# Minibinder variants against a Borrelia cytosolic protein

The target was a cytosolic protein from Borrelia.

Target sequence: MDIKINNNFDLIFNNDLNIIDGVEEQKQRLFIFLKTLKGSISYAPQWGLDYLYLLKVCKLGKLNQIKTYFYNVINELQINLVGIKVEIKLKKLNITFYFPGDSLETVINT

Starting binder sequence: PSKEELLFELRRHVLFIYFVQSLENPSKKHYAKEFGRELMKAKDKLERGEISAEEAEKLFEKVKKLAEEKGLKTFAAGIEVMIELIRKYMQ

Predicted structure:
């Protein structure tokens, strides 16, 4: 899996898991999802990043479908985003997820 | 796997089963939260060297049993995966 995520974000999960549907908790949900290949989790095989779909759509240059895919992902994860920026440069899919007052950047090699 | 890789994977699984279980059965979210805390406490003790991998496995098994009693099937299945990861580390 050729996925890089901005390393300034760490999984900070102390003793209070219920704390928040705040930006930090939502970033953790998204981070975990992005690091999980669809089908790799035996007890929830439908969860995870559909990497093969993204590779196909990226090769076809269908940026709107990539954006739609991620909007469906964040809705399923119950995440509140301000926006999503998608770029393809040098066979790399660059995605920025904008939270209120924060962001999470990821690079998927295609 | 290295100890560092094991600890990351255990944390990832706790968070993941909590999210999946909370979405599948919101009425039992309180139990998923309580059990997730216990799993994270055991993982933190393992990280700090306060318990052995064998002791962490036993604590996870205890929480798995409680999750089964409360009908949290996905949660219990996820804990079994975490136990398997600990067993790999001990090899």
């Amino acid at each position: 899996m050729d996925i890089k995520i901005n390393n300034n974000f760490d999984l900070i999960f102390n003793n209070d898991l219920n704390i928040i549907d705040g930006v930090e908790e939502q970033k953790q949900r998204l981070f975990i999802f992005l690091k999980t290949l669809k089908g790799s989790i035996s007890y929830a095989p439908q969860w995870g990043l559909d990497y093969l779909y993204l590779l196909k759509v990226c090769k076809l240059g269908k940026l709107n479908q990539i954006k739609t895919y991620f909007y469906n992902v964040i809705n399923e994860l119950q995440i509140n985003l301000v926006g999503i920026k998608v770029e393809i440069k040098l066979k790399k899919l660059n995605i920025t997820f904008y939270f209120p007052g924060d962001s999470l950047e990821t690079v998927i090699n295609t | 796997p290295s100890k560092e890789e094991l600890l990351f994977e255990l944390r990832r699984h706790v968070l993941f089963i909590y999210f999946v279980q909370s979405l599948e059965n919101p009425s039992k979210k309180h139990y998923a939260k309580e059990f997730g805390r216990e799993l994270m406490k055991a993982k933190d003790k393992l990280e700090r060297g306060e318990i052995s991998a064998e002791e962490a496995e036993k604590l996870f098994e205890k929480v798995k049993k409680l999750a089964e009693e409360k009908g949290l099937k996905t949660f219990a299945a996820g804990i079994e995966v975490m136990i398997e990861l600990i067993r790999k580390y001990m090899q």

All structures and binding outcomes described here were predicted by computation, and none was measured.

## 1. Q21H and L23R

Relative to the starting design, the candidate with Q21H and L23R was predicted to bind about equally well. In binder helix 1, L23 had rested against target W47 and Q78. R23 kept the W47 contact and formed a salt bridge with target E76 in a shifted pose, perhaps an even trade. Position 21 made no consistent contact as either residue. The starting sequence remained the working design.

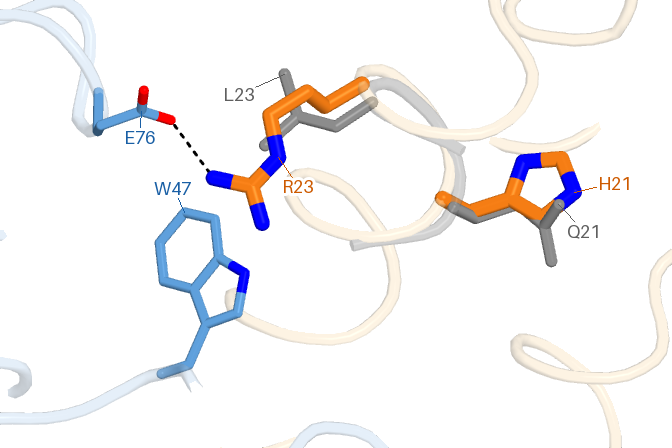
L23R and Q21H near target W47 and E76, with the old binder overlaid on the new pose, old side chains in gray, new ones in orange and target residues in blue. Dashes in these pictures mark polar contacts in a single prediction; only those that persist from model to model count as bonds in the text.

## 2. I17A

Carrying I17A, the binder was predicted to be stronger than the working design. Both isoleucine and alanine at this helix 1 position contacted target Y43. A methyl group may have accommodated the tyrosine ring more easily than a branched side chain. I17A was carried forward.

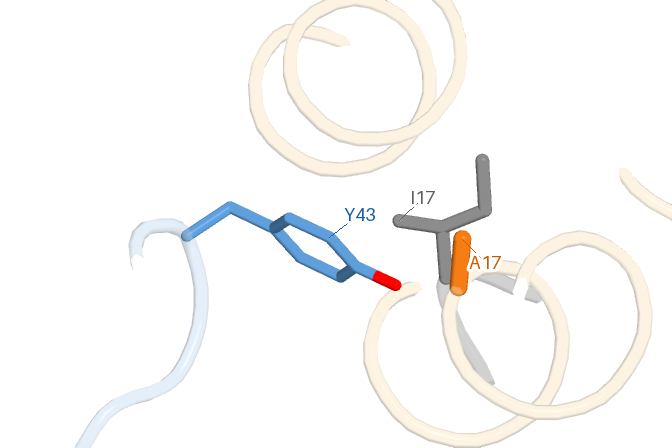
I17A beside target Y43.

## 3. R12L and A77V

Incorporating R12L and A77V was expected to boost affinity. In helix 1, R12 had hydrogen-bonded to target T36, whereas L12 only grazed target I3 and L17. In helix 4, V77 turned a marginal contact with target Y43 into nonpolar packing. The pose moved, bringing binder Y18 into a hydrogen bond with target E25 and binder L23 against target L77. Neither substitution could be credited alone, and both were kept.

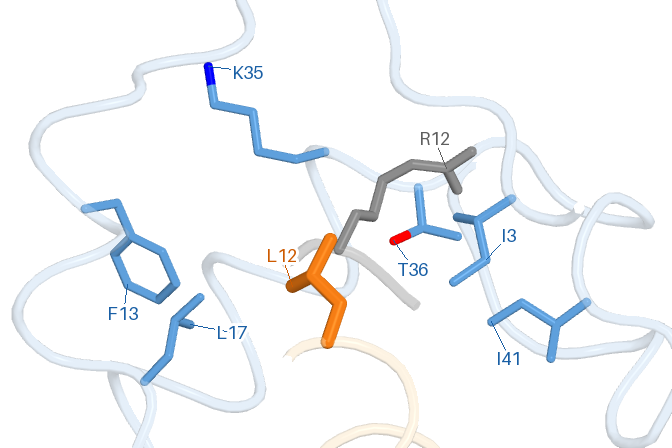
R12L with target I3, F13, L17, K35, T36 and I41.

## 4. L23R and K33R

In modelled binding, the L23R and K33R variant was severely impaired. R23 formed a salt bridge with target E76 but gave up leucine's contacts with target R29, W47, L77 and Q78. In helix 2, K33R lost a salt bridge to target D21 despite preserving the charge. The pose shifted, and binder Y18 left target E25. Either substitution could have contributed, and neither was retained.

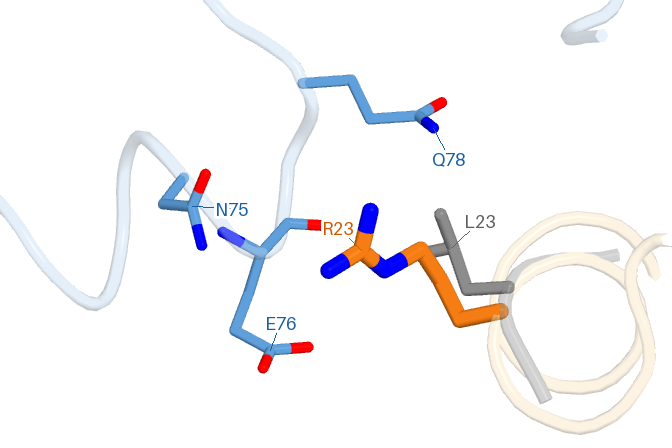
L23R near target N75, E76 and Q78, with the old binder overlaid on the new pose.

## 5. L15T

L15T was a large loss for predicted binding. This helix 1 leucine had contacted target L17 and N18, while threonine lay against target F9 and I32. Binder Y18 also lost target E25, and binder L23 lost target W47. The shorter, β-branched side chain may have altered how the helix sat on the target. Leucine stayed.

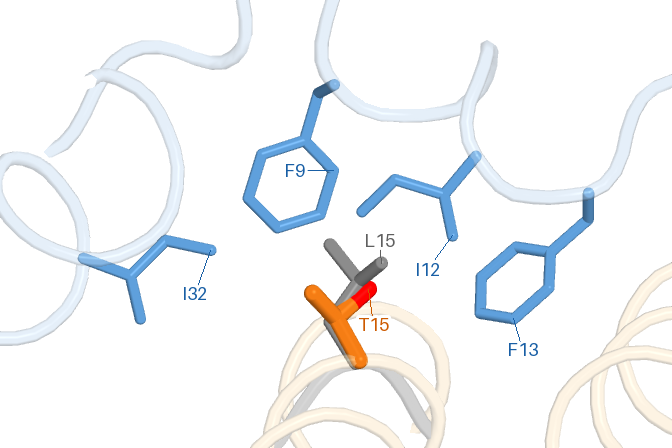
L15T near target F9, I12, F13 and I32, with the old binder overlaid on the new pose.

## 6. F16A and R37K

Relative to the working design, the candidate with F16A and R37K was predicted to bind far worse. From helix 1, the F16 ring had reached target I3, I32, T36, I41, Y43 and W47, whereas alanine merely brushed I41 and Y43. In helix 2, K37 kept neither arginine's contact with target I19 nor its salt bridge to target D21. The pose also moved. Lost packing and lost charge pairing were both plausible causes, and the pair was dropped.

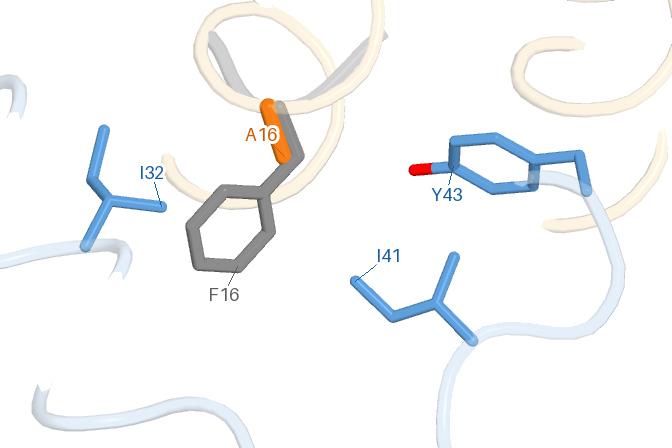
F16A near target I32, I41 and Y43, with the old binder overlaid on the new pose.

## 7. K33F

Carrying K33F, the binder was predicted to be weaker than the working design. The substitution exchanged a salt bridge from helix 2 to target D21 for hydrophobic contacts with target I3, L17 and I19. That packing apparently did not compensate for the flexible, charged lysine, which was retained.

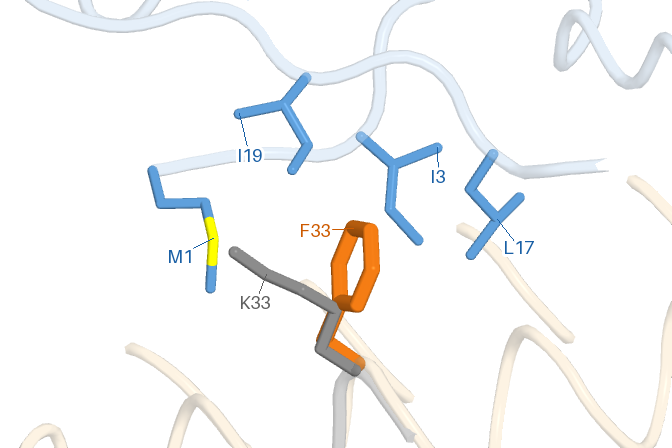
K33F near target M1, I3, L17 and I19, with the old binder overlaid on the new pose.

## 8. L15V

Incorporating L15V was expected to reduce affinity sharply. Valine contacted target F9 instead of L17 and N18, and the neighbouring binder F16 lost target Y43. Because nonpolar valine fared poorly just as threonine had, short reach or β-branching, which helices tolerate less well, seemed a likelier cause than polarity. L15V was discarded.

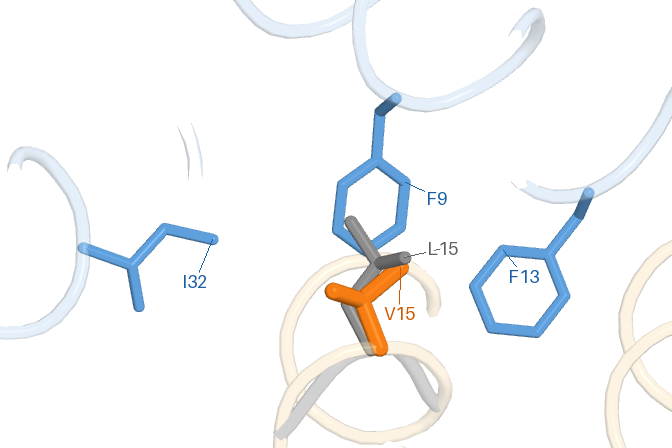
L15V near target F9, F13 and I32, with the old binder overlaid on the new pose.

## 9. A17F and T74M

In modelled binding, the A17F and T74M variant was greatly impaired. A17 had sat against target Y43, which T74 in helix 4 touched lightly. The candidate could not be placed reliably on the target, so its contacts were unknown. Crowding of Y43 by the larger side chains was one possible explanation. The working design stood.

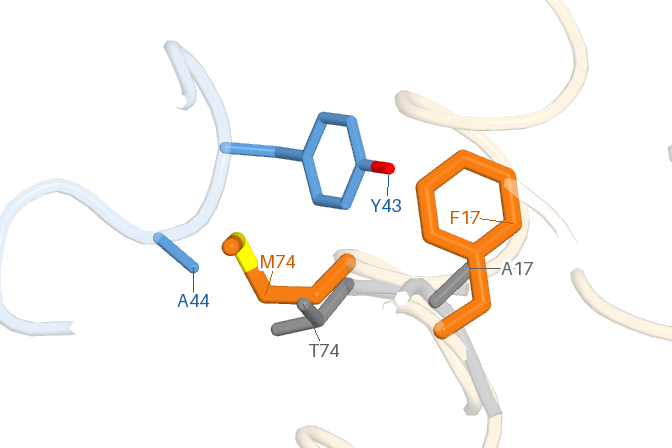
A17F and T74M near target Y43 and A44, with the variant overlaid on the earlier design's pose.

## 10. L12W and A17K

Together, L12W and A17K were a large loss for predicted binding. In helix 1, L12 had skimmed target I3 and L17, and A17 had contacted target Y43. Again, no dependable binding geometry emerged. The result fitted a need for a small residue at position 17, although the bulky tryptophan could also have interfered. Neither substitution was kept.

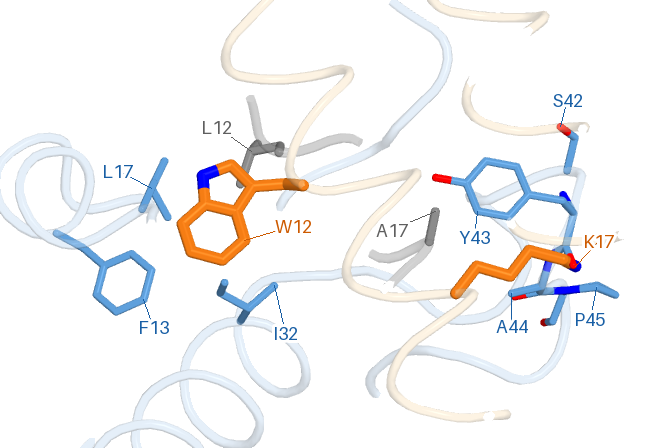
L12W and A17K near target F13, L17, I32 and S42 through P45, with the variant overlaid on the earlier design's pose.

## 11. E9L and V77A

Relative to the working design, the candidate with E9L and V77A was predicted to bind worse. Position 9 in helix 1 stayed peripheral, grazing target D2 and I3 before and only I3 afterward. A77 retained little of valine's packing against target Y43, which made it the likelier cause, though it was not tested alone. Both substitutions were dropped.

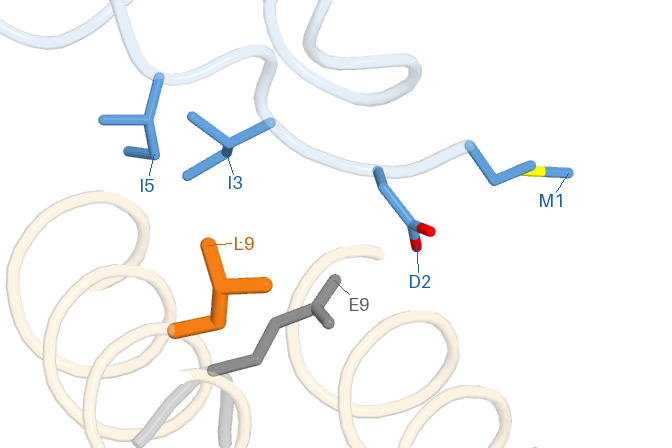
E9L near target M1, D2, I3 and I5.

## 12. L12H and F16A

Carrying L12H and F16A, the binder was predicted to be much stronger than the working design. Where L12 had made only glancing contacts, H12 lay against target K35 and hydrogen-bonded to target T36. One turn along helix 1, A16 replaced extensive aromatic packing with faint contacts to target I32, I41, Y43 and W47. Binder K29 and K33 gained contacts with target I19 and I12, respectively.

F16A had accompanied a large loss in candidate 6, so its effect could not be read from its own contacts. Removing the ring may have given histidine room to reach T36. Both substitutions entered the working design.

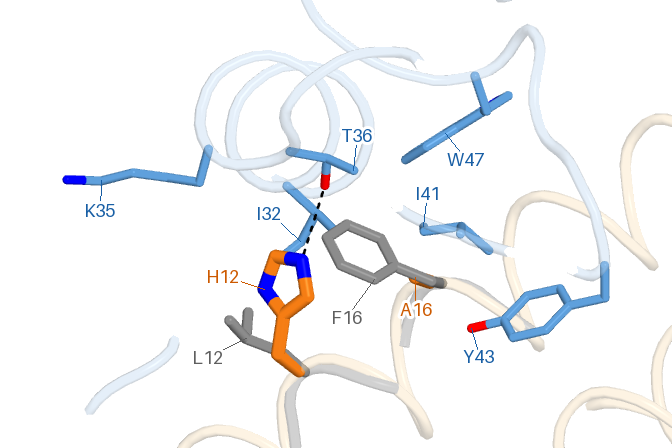
F16A and L12H near target I32, K35, T36, I41, Y43 and W47, with the old binder overlaid on the new pose.

## 13. E9R

Incorporating E9R was expected to leave affinity about the same. Neither side chain engaged the target consistently from this helix 1 position, which probably explained why reversing the charge mattered little. Binder K33 lost its packing against target I12 without evident cost. E9 was retained.

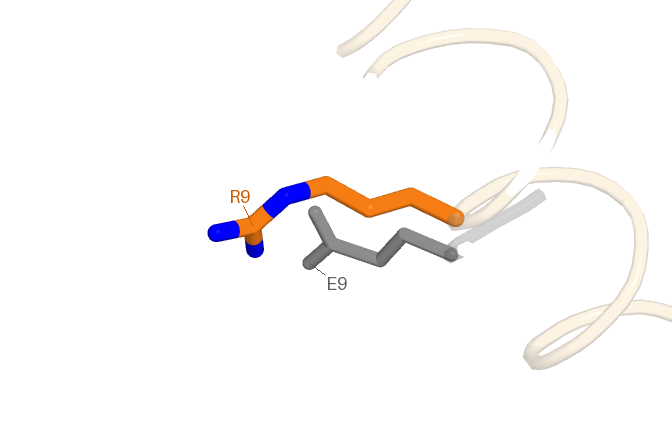
E9R, with no target residue near enough to be drawn.

## 14. L15I and K33W

In modelled binding, the L15I and K33W variant was impaired. L15 now contacted target F9, F13 and I32, and isoleucine missed F13. W33 preserved a hydrogen bond to the backbone of target I12, but its packing moved from target I12, F13 and I19 to F13, L17 and I20. Binder H12 also lost target K35. Earlier results at both positions suggested that either substitution could have hurt, and neither was kept.

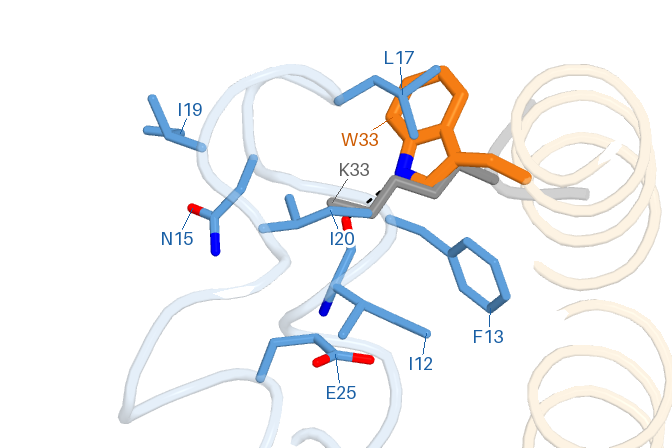
K33W among target I12, F13, N15, L17, I19, I20 and E25.

## 15. A16E

A16E was a loss for predicted binding. Glutamate made fuller contact than alanine with target I32 and I41 and hydrogen-bonded to target T36. However, binder H13 lost its hydrogen bond and packing with target Y43, although binder V20 and the A17 backbone gained contacts there. Placing a carboxylate in largely hydrophobic surroundings may have cost more than the new interactions returned. Alanine stayed.

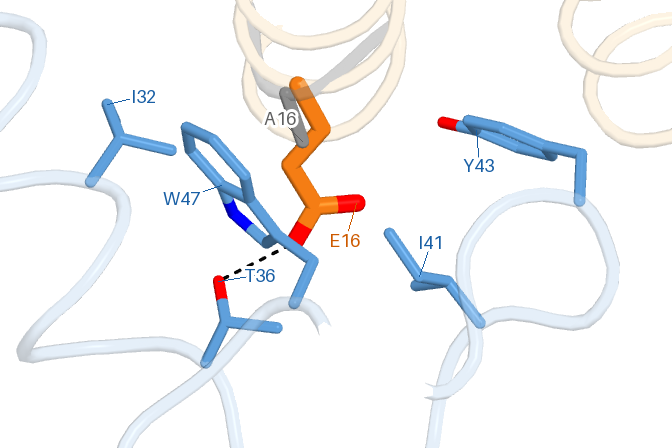
A16E among target I32, T36, I41, Y43 and W47.

## 16. H12L and L15V

Relative to the working design, the candidate with H12L and L15V was predicted to bind far worse. L12 met target I32 but lacked histidine's contact with target K35 and hydrogen bond to target T36. V15 kept target F9 and I32 but lost F13. Since L15V alone had already been very unfavorable, the share due to H12L was uncertain. The pair was discarded.

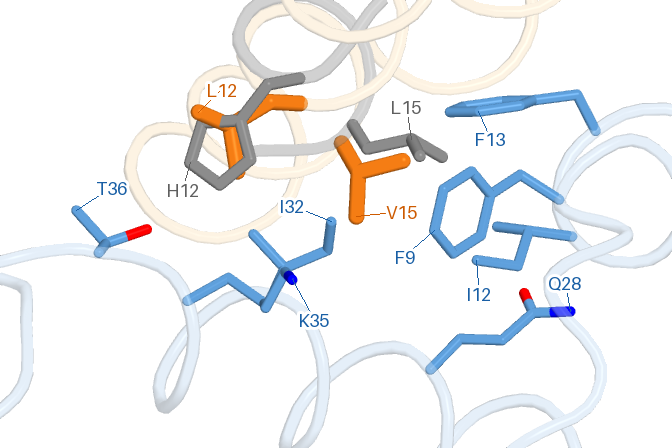
L15V and H12L near target F9, I12, F13, Q28, I32, K35 and T36.

## Final design

Candidate 12 ranked highest in the series and was predicted to bind far better than the start, from which it differed by R12H, F16A, I17A and A77V. Its interface was modelled with confidence.

Final binder sequence: PSKEELLFELRHHVLAAYFVQSLENPSKKHYAKEFGRELMKAKDKLERGEISAEEAEKLFEKVKKLAEEKGLKTFAVGIEVMIELIRKYMQ

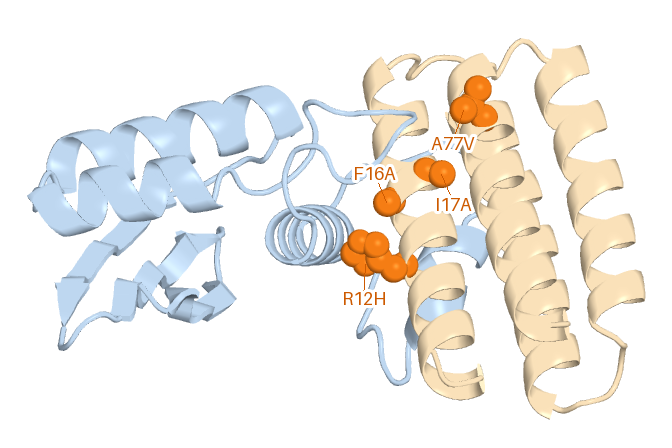
The whole final complex, with the target in pale blue, the binder in pale orange and side chains that differ from the start as orange spheres.

## What the predictions favored

Binder helix 1 carried most of the interface. The clearest preferences were for leucine at position 15, spanning target F9, F13 and I32, and for a small alanine at 17 against target Y43. Hydrogen-bonding histidine at 12, facing target K35 and T36, was favored as a pair with alanine at 16.

Several unvaried binder residues also contributed contacts: H13 hydrogen-bonded to target Y43, Y18 did so to target E25, and hydrophobic F19 and V20 met target W47. In helix 2, lysine at 33 was favored over aromatic residues. Paired substitutions gave weaker support for leucine at 23, near target L77 and Q78, and for valine at 77 in helix 4, against target Y43.

The predictions argued against β-branched residues at binder position 15, glutamate at 16 and, less certainly, large side chains at 17. Overall, they favored nonpolar side chains sized to fit the target's aromatic surface, with polar groups placed where they had partners, over simply adding bulk.